Biochemist: A glutamate on one helix of the target, an H-NS histone family protein from Xanthomonadales, stands out in a site rich in lysine and arginine. The binder is an antibody Fv, numbered sequentially along each chain.

The target sequence is: MSIDFSSMTPKALQKLIAEATREQKRKKKRAPIAQVRAKLTRTARTEGYTIAELFGGAAPAATAATKTPRRRATKLTTTRKVAPKYRNPANHEQTWTGRGKAPLWFNALIESGKTREELLIPVQAG

The starting Fv is: VH: EVQLVESGGGLVKPGGSLKLSCAASGFTFSKYHMSWVRQTPEKRLEWVAMILKDGSRKYYPDSVKGRFTISRDNAKNTLYLQMSSLRSEDTAMYYCARLSLTIGFQYWGQGTLVTVSS VL: DIQMTQSPASQSASLGESVTITCLASQTIESDLAWYQQKPGKSPQLLIYAADDLADGVPSRFSGSGSGTKFSFKISSLQAEDFVSYYCQQNYNRLYTFGGGTKLEIK

Structural biologist: That is the target's Glu111, held by heavy-chain His33, Ser100, Leu101 and Thr102, while light-chain carboxylates meet the target's Lys85, Lys101 and Arg116. Every structure and effect here is computed, with no experimental confirmation. Each step is compared with the parent, the best design so far.

Biochemist: True or false: leucine in place of heavy-chain Ser100 strengthens predicted binding.

Structural biologist: False; it gets weaker. This CDR-H3 serine hydrogen-bonds to the target's Glu111. Leucine only rests against it, and the pose shifts. The carboxylate probably misses its hydroxyl partner.

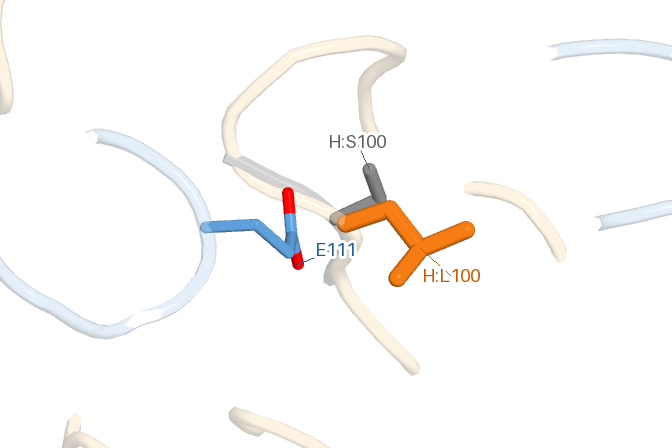
Leucine (orange) in place of heavy-chain Ser100 (gray), with the target's Glu111 (blue). The close-ups each come from a single predicted structure, whose polar contacts are dashed; the description keeps to bonds found in a majority of the models.

Biochemist: Would phenylalanine in place of light-chain Ser31 outcompete the parent?

Structural biologist: No, it is predicted to lose. The CDR-L1 serine grazes the target's Gly100, whereas the ring lies against Gly100 and Lys101. The binder shifts and gains contacts elsewhere, but light-chain Glu30 loses the target's Lys85 and Tyr86, which may outweigh those gains.

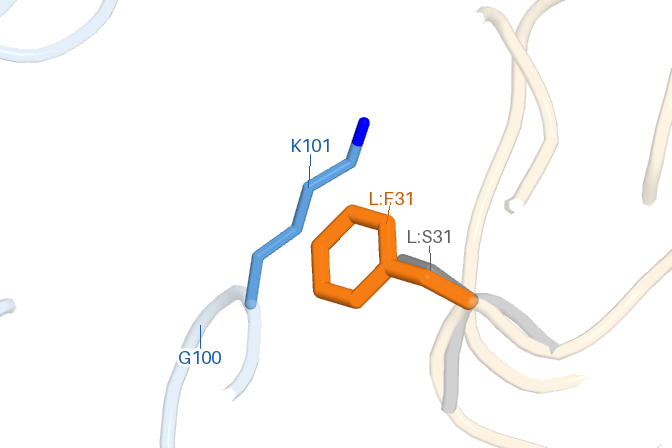
Phenylalanine in place of light-chain Ser31, with the target's Gly100 and Lys101.

Biochemist: Is it correct that aspartate in place of heavy-chain Tyr32 outperforms the parent?

Structural biologist: Incorrect; predicted binding is on par. The pose moves, but neither side chain at this CDR-H1 position keeps a steady contact with the target.

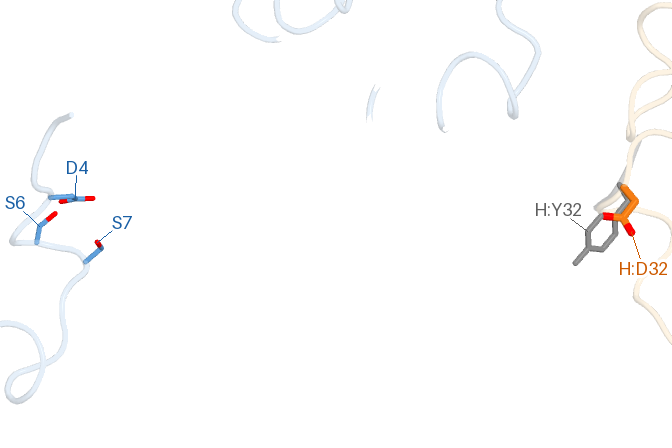
Aspartate in place of heavy-chain Tyr32, with the target's Asp4, Ser6 and Ser7.

Biochemist: Would asparagine in place of light-chain Asp52 bind weaker or stronger?

Structural biologist: Probably neither; the predictions are roughly equal. In a shifted pose, this CDR-L2 residue's salt bridge to the target's Lys101 becomes a hydrogen bond. The charge seems dispensable, perhaps because light-chain Asp53 also pairs with that lysine.

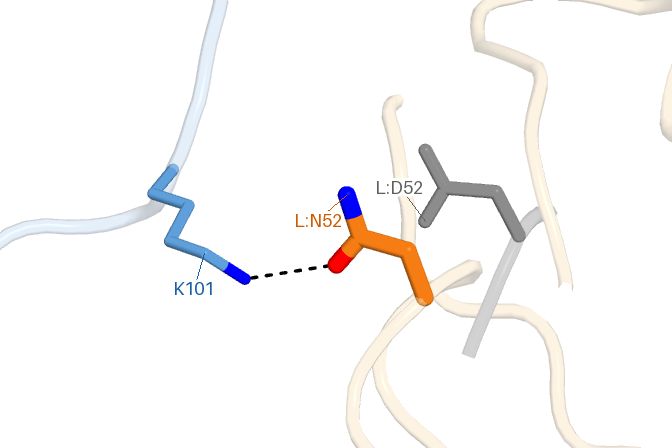
Asparagine in place of light-chain Asp52, with the target's Lys101.

Biochemist: Do aspartate in place of light-chain Glu30 and glutamine in place of light-chain Tyr92 together help or hurt?

Structural biologist: They hurt predicted binding. Glu30 forms salt bridges with the target's Lys85 and Arg116, and both hydrogen-bonds to and leans on Tyr86. Aspartate, a carbon shorter, merely brushes Gly98 and Arg116. In CDR-L3, glutamine replaces the ring's packing against Arg116 with a hydrogen bond. Lost reach is a plausible cause, but the edits cannot be separated.

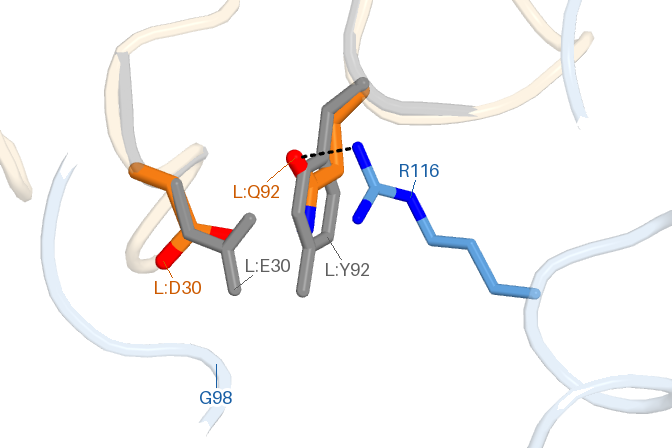
Aspartate in place of light-chain Glu30 and glutamine in place of light-chain Tyr92, with the target's Gly98 and Arg116.

Biochemist: True or false: asparagine in place of heavy-chain Ser100, with glutamine in place of heavy-chain Thr102, strengthens binding.

Structural biologist: False; predicted binding is far weaker. In the parent, both hydroxyls hydrogen-bond to the target's Glu111, and Thr102 also sits against Asn107 and Ile110. The variant has no reliable placement, so its contacts are unknown. Amides can donate hydrogen bonds too, but either of these may be too long.

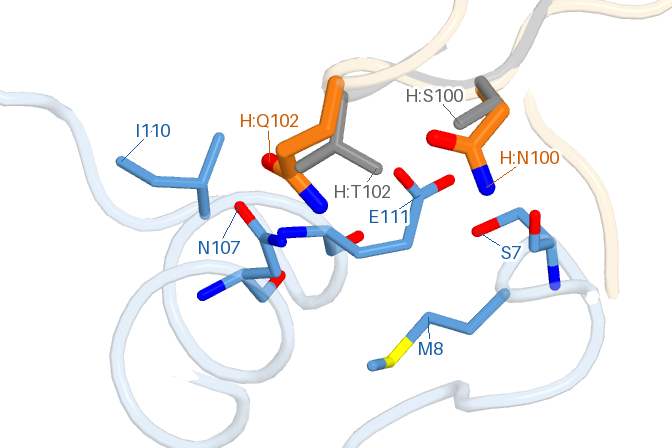
Asparagine in place of heavy-chain Ser100 and glutamine in place of heavy-chain Thr102, overlaid on the parent's pose near the target's Asn107, Ile110 and Glu111.

Biochemist: Would isoleucine in place of heavy-chain Lys53 outcompete the parent?

Structural biologist: Plausibly not; they look evenly matched in the predictions. This CDR-H2 lysine only skims the target's Ser112, and isoleucine makes no lasting contact. The pose shifts and heavy-chain Arg57 gains a hydrogen bond to the target's Gly113 backbone, without net benefit.

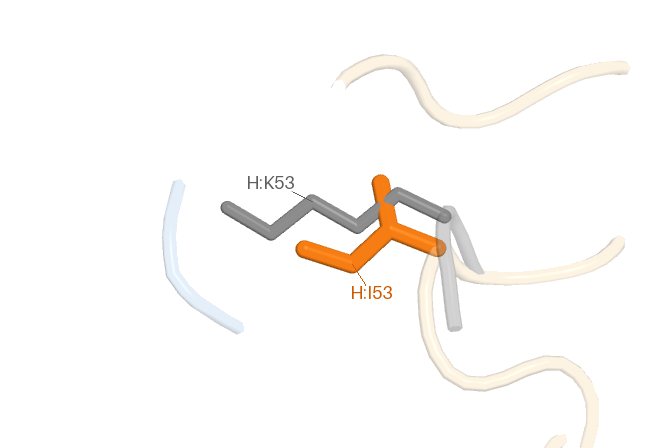
Isoleucine in place of heavy-chain Lys53, with no target residue close enough to show.

Biochemist: Is it correct that histidine in place of heavy-chain Ser100 outperforms the parent?

Structural biologist: Incorrect; it is predicted to underperform badly. Where serine bonds to the target's Glu111, histidine leaves the complex without a dependable pose. Leucine also loses here, as does the pair containing asparagine, so the position seems to need something both small and polar.

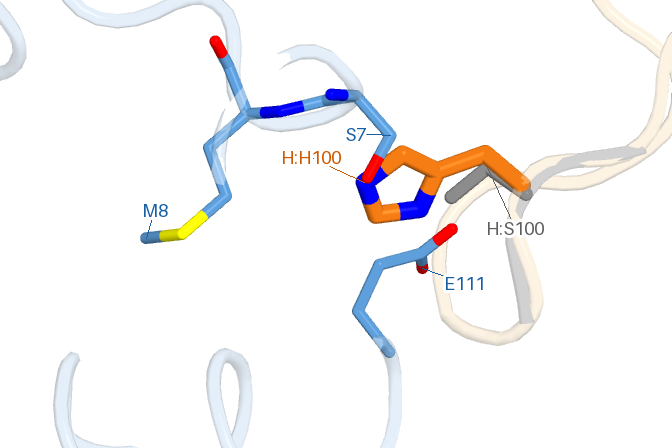
Histidine in place of heavy-chain Ser100, overlaid on the parent's pose near the target's Ser7, Met8 and Glu111.

Biochemist: With phenylalanine in place of both heavy-chain Tyr32 and heavy-chain Leu101, is binding weaker or stronger?

Structural biologist: Much weaker, the predictions say. Leu101 nestles against the target's Ile110 and Glu111, and its backbone hydrogen-bonds to Glu111. The variant cannot be placed with confidence. Since Tyr32 has no steady contact and tolerates aspartate, I suspect crowding at 101, though that edit is not isolated.

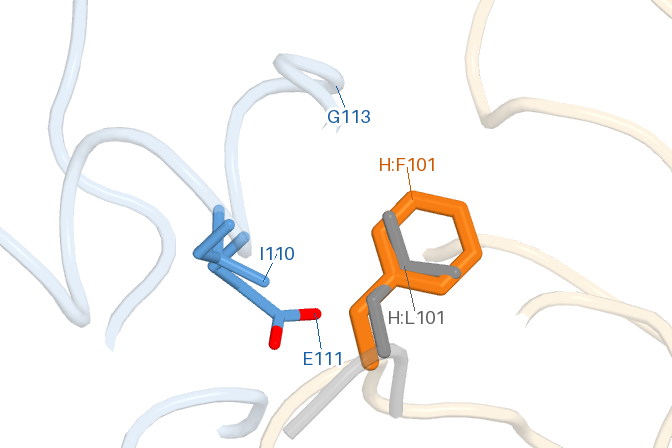
Phenylalanine in place of heavy-chain Leu101, with the target's Ile110, Glu111 and Gly113.

Biochemist: Does aspartate in place of light-chain Tyr92 help or hurt?

Structural biologist: It hurts predicted binding severely. The tyrosine lies against the target's Arg116, and with aspartate no convincing pose emerges. An acid beside arginine sounds attractive, but it removes a broad packing surface and adds charge near light-chain Glu30 and Asp32, which may repel it.

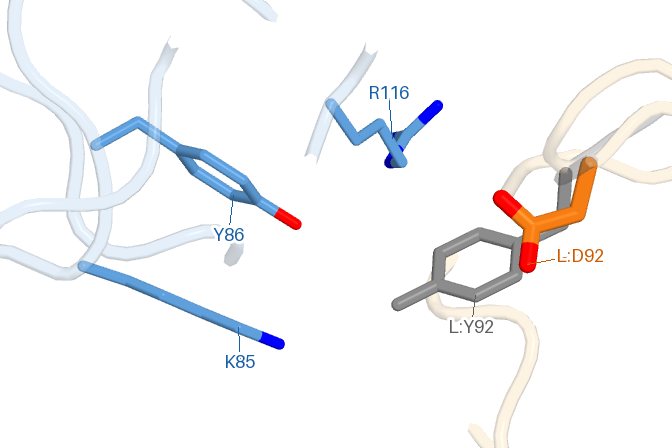
Aspartate in place of light-chain Tyr92, overlaid on the parent's pose near the target's Lys85, Tyr86 and Arg116.

Biochemist: True or false: histidine in place of heavy-chain Leu101, with glutamate in place of light-chain Asp32, strengthens binding.

Structural biologist: False; modelled binding weakens. Histidine keeps leucine's contacts with the target's Ile110 and Glu111. Glutamate keeps the salt bridge to Arg116 and adds packing there, while light-chain Glu30 gains contact with the target's Trp96. The contacts don't explain the loss, and either edit could be responsible.

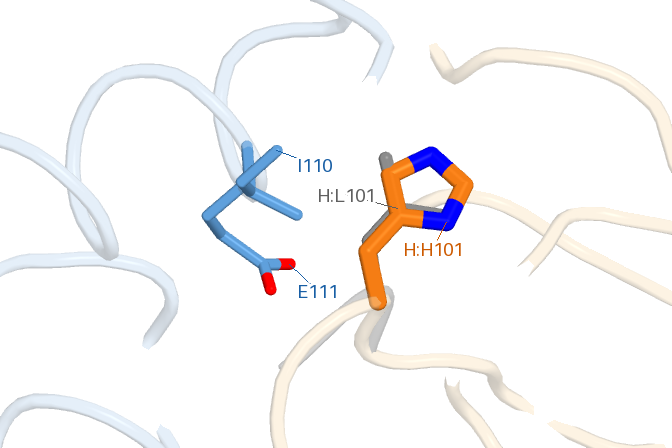
Histidine in place of heavy-chain Leu101, with the target's Ile110 and Glu111.

Biochemist: Would serine in place of light-chain Asp32 outcompete the parent?

Structural biologist: Yes, it is predicted to, and it becomes the parent. The CDR-L1 salt bridge to the target's Arg116 gives way to a hydrogen bond, and the pose shifts. Light-chain Glu30 already pairs with that arginine, so a small neutral partner may relieve charge crowding and cost less to strip of water.

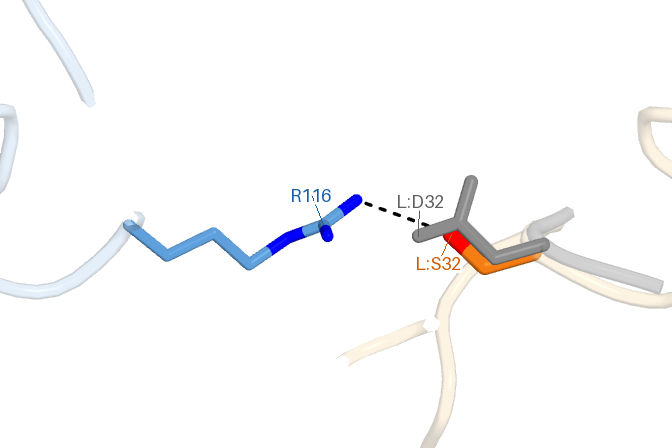
Serine in place of light-chain Asp32, with the target's Arg116.

Biochemist: On this new parent, is it correct that aspartate in place of heavy-chain Tyr32 improves binding?

Structural biologist: Incorrect; the predictions are on par again. Neither residue holds the target, so tyrosine stays.

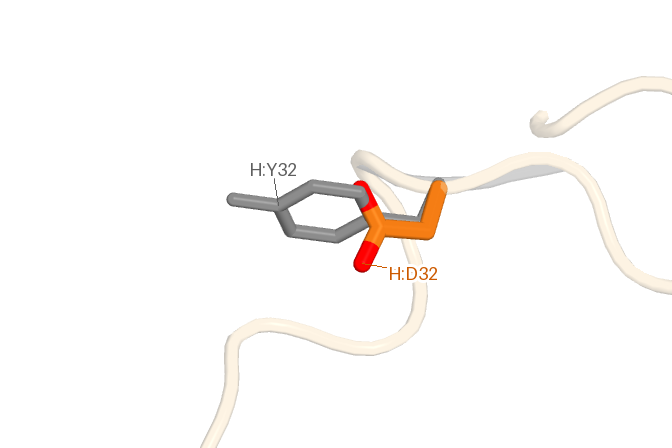
Aspartate in place of heavy-chain Tyr32, with no target residue within drawing range.

Biochemist: Would aspartate in place of heavy-chain Ser56, with tyrosine in place of light-chain Ala55, bind weaker or stronger?

Structural biologist: Stronger, by prediction, and both edits carry forward. Neither position, in CDR-H2 and CDR-L2 respectively, steadily touches the target before or after. The pose shifts, and heavy-chain Arg57 now lies against the target's Gly113 and hydrogen-bonds to its backbone. That may contribute, although the same bond brings no gain alongside heavy-chain Ile53. The effect looks indirect, and neither edit can be credited alone.

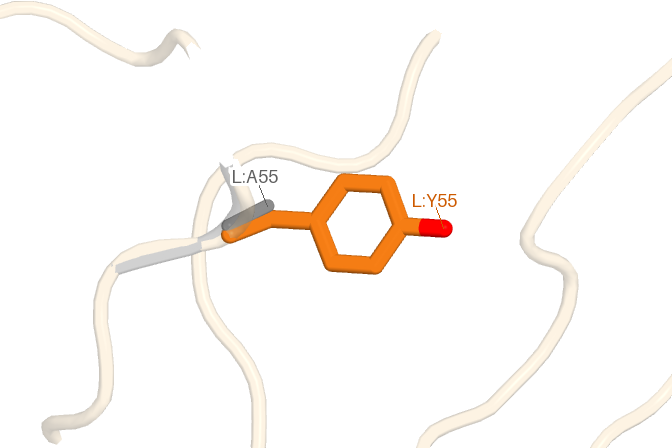
Tyrosine in place of light-chain Ala55, with no target residue near enough to draw.

Biochemist: Do leucine in place of light-chain Glu30 and asparagine in place of light-chain Asp52 help or hurt?

Structural biologist: They hurt greatly in the prediction. In this parent, Glu30 reaches the target's Lys85, Tyr86, Trp96, Gly98 and Arg116. In the shifted pose, leucine retains only Trp96. Asp52 has no steady contact by now, and asparagine gains a hydrogen bond to the target's Lys101. Since that edit alone is neutral in the starting design, losing the glutamate is the likelier cause.

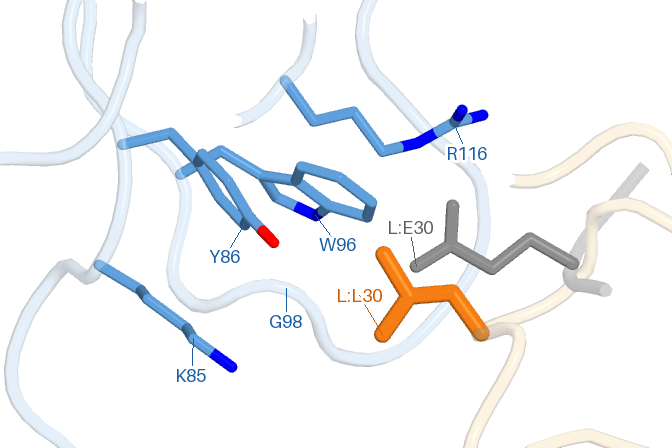
Leucine in place of light-chain Glu30, with the target's Lys85, Tyr86, Trp96, Gly98 and Arg116.

Biochemist: Which design is best overall?

Structural biologist: The one with light-chain Ser32, light-chain Tyr55 and heavy-chain Asp56. It is predicted to bind far better than the start, with moderate confidence in its interface.

Its sequence is: VH: EVQLVESGGGLVKPGGSLKLSCAASGFTFSKYHMSWVRQTPEKRLEWVAMILKDGDRKYYPDSVKGRFTISRDNAKNTLYLQMSSLRSEDTAMYYCARLSLTIGFQYWGQGTLVTVSS VL: DIQMTQSPASQSASLGESVTITCLASQTIESSLAWYQQKPGKSPQLLIYAADDLYDGVPSRFSGSGSGTKFSFKISSLQAEDFVSYYCQQNYNRLYTFGGGTKLEIK

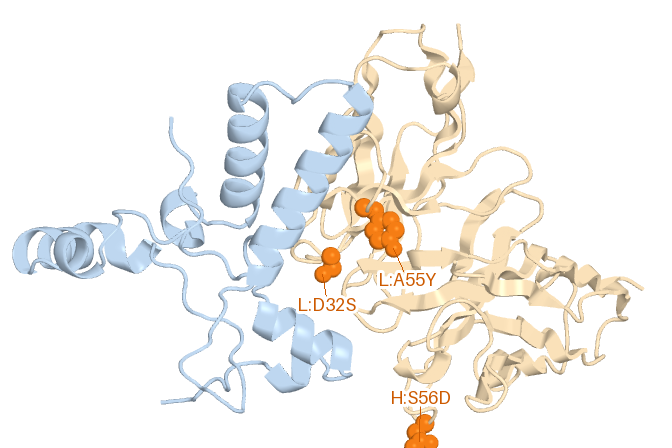
The whole final complex, with the target pale blue, the binder pale orange and the changed side chains as orange spheres.

Biochemist: What does this target want from a binder?

Structural biologist: Around the target's Glu111 and Ile110, the predictions favor small hydroxyls at heavy-chain 100 and 102, with leucine between them. Around the target's Lys85, Tyr86 and Arg116, they favor glutamate's reach and charge at light-chain 30, a small neutral hydrogen-bonding residue at 32 and tyrosine's ring at 92. The preferences at heavy-chain 101 and 102 and light-chain 30 rest on paired edits, so they are less certain.

At the edges, heavy-chain Arg57 and light-chain Arg94 bond to the target's backbone at Gly113 and Lys114, and light-chain Asp53 pairs with its Lys101, though no step edits them. The predictions disfavor larger side chains against Glu111, bulk at light-chain 31 that displaces Glu30, and extra acids around Arg116, however basic the site looks.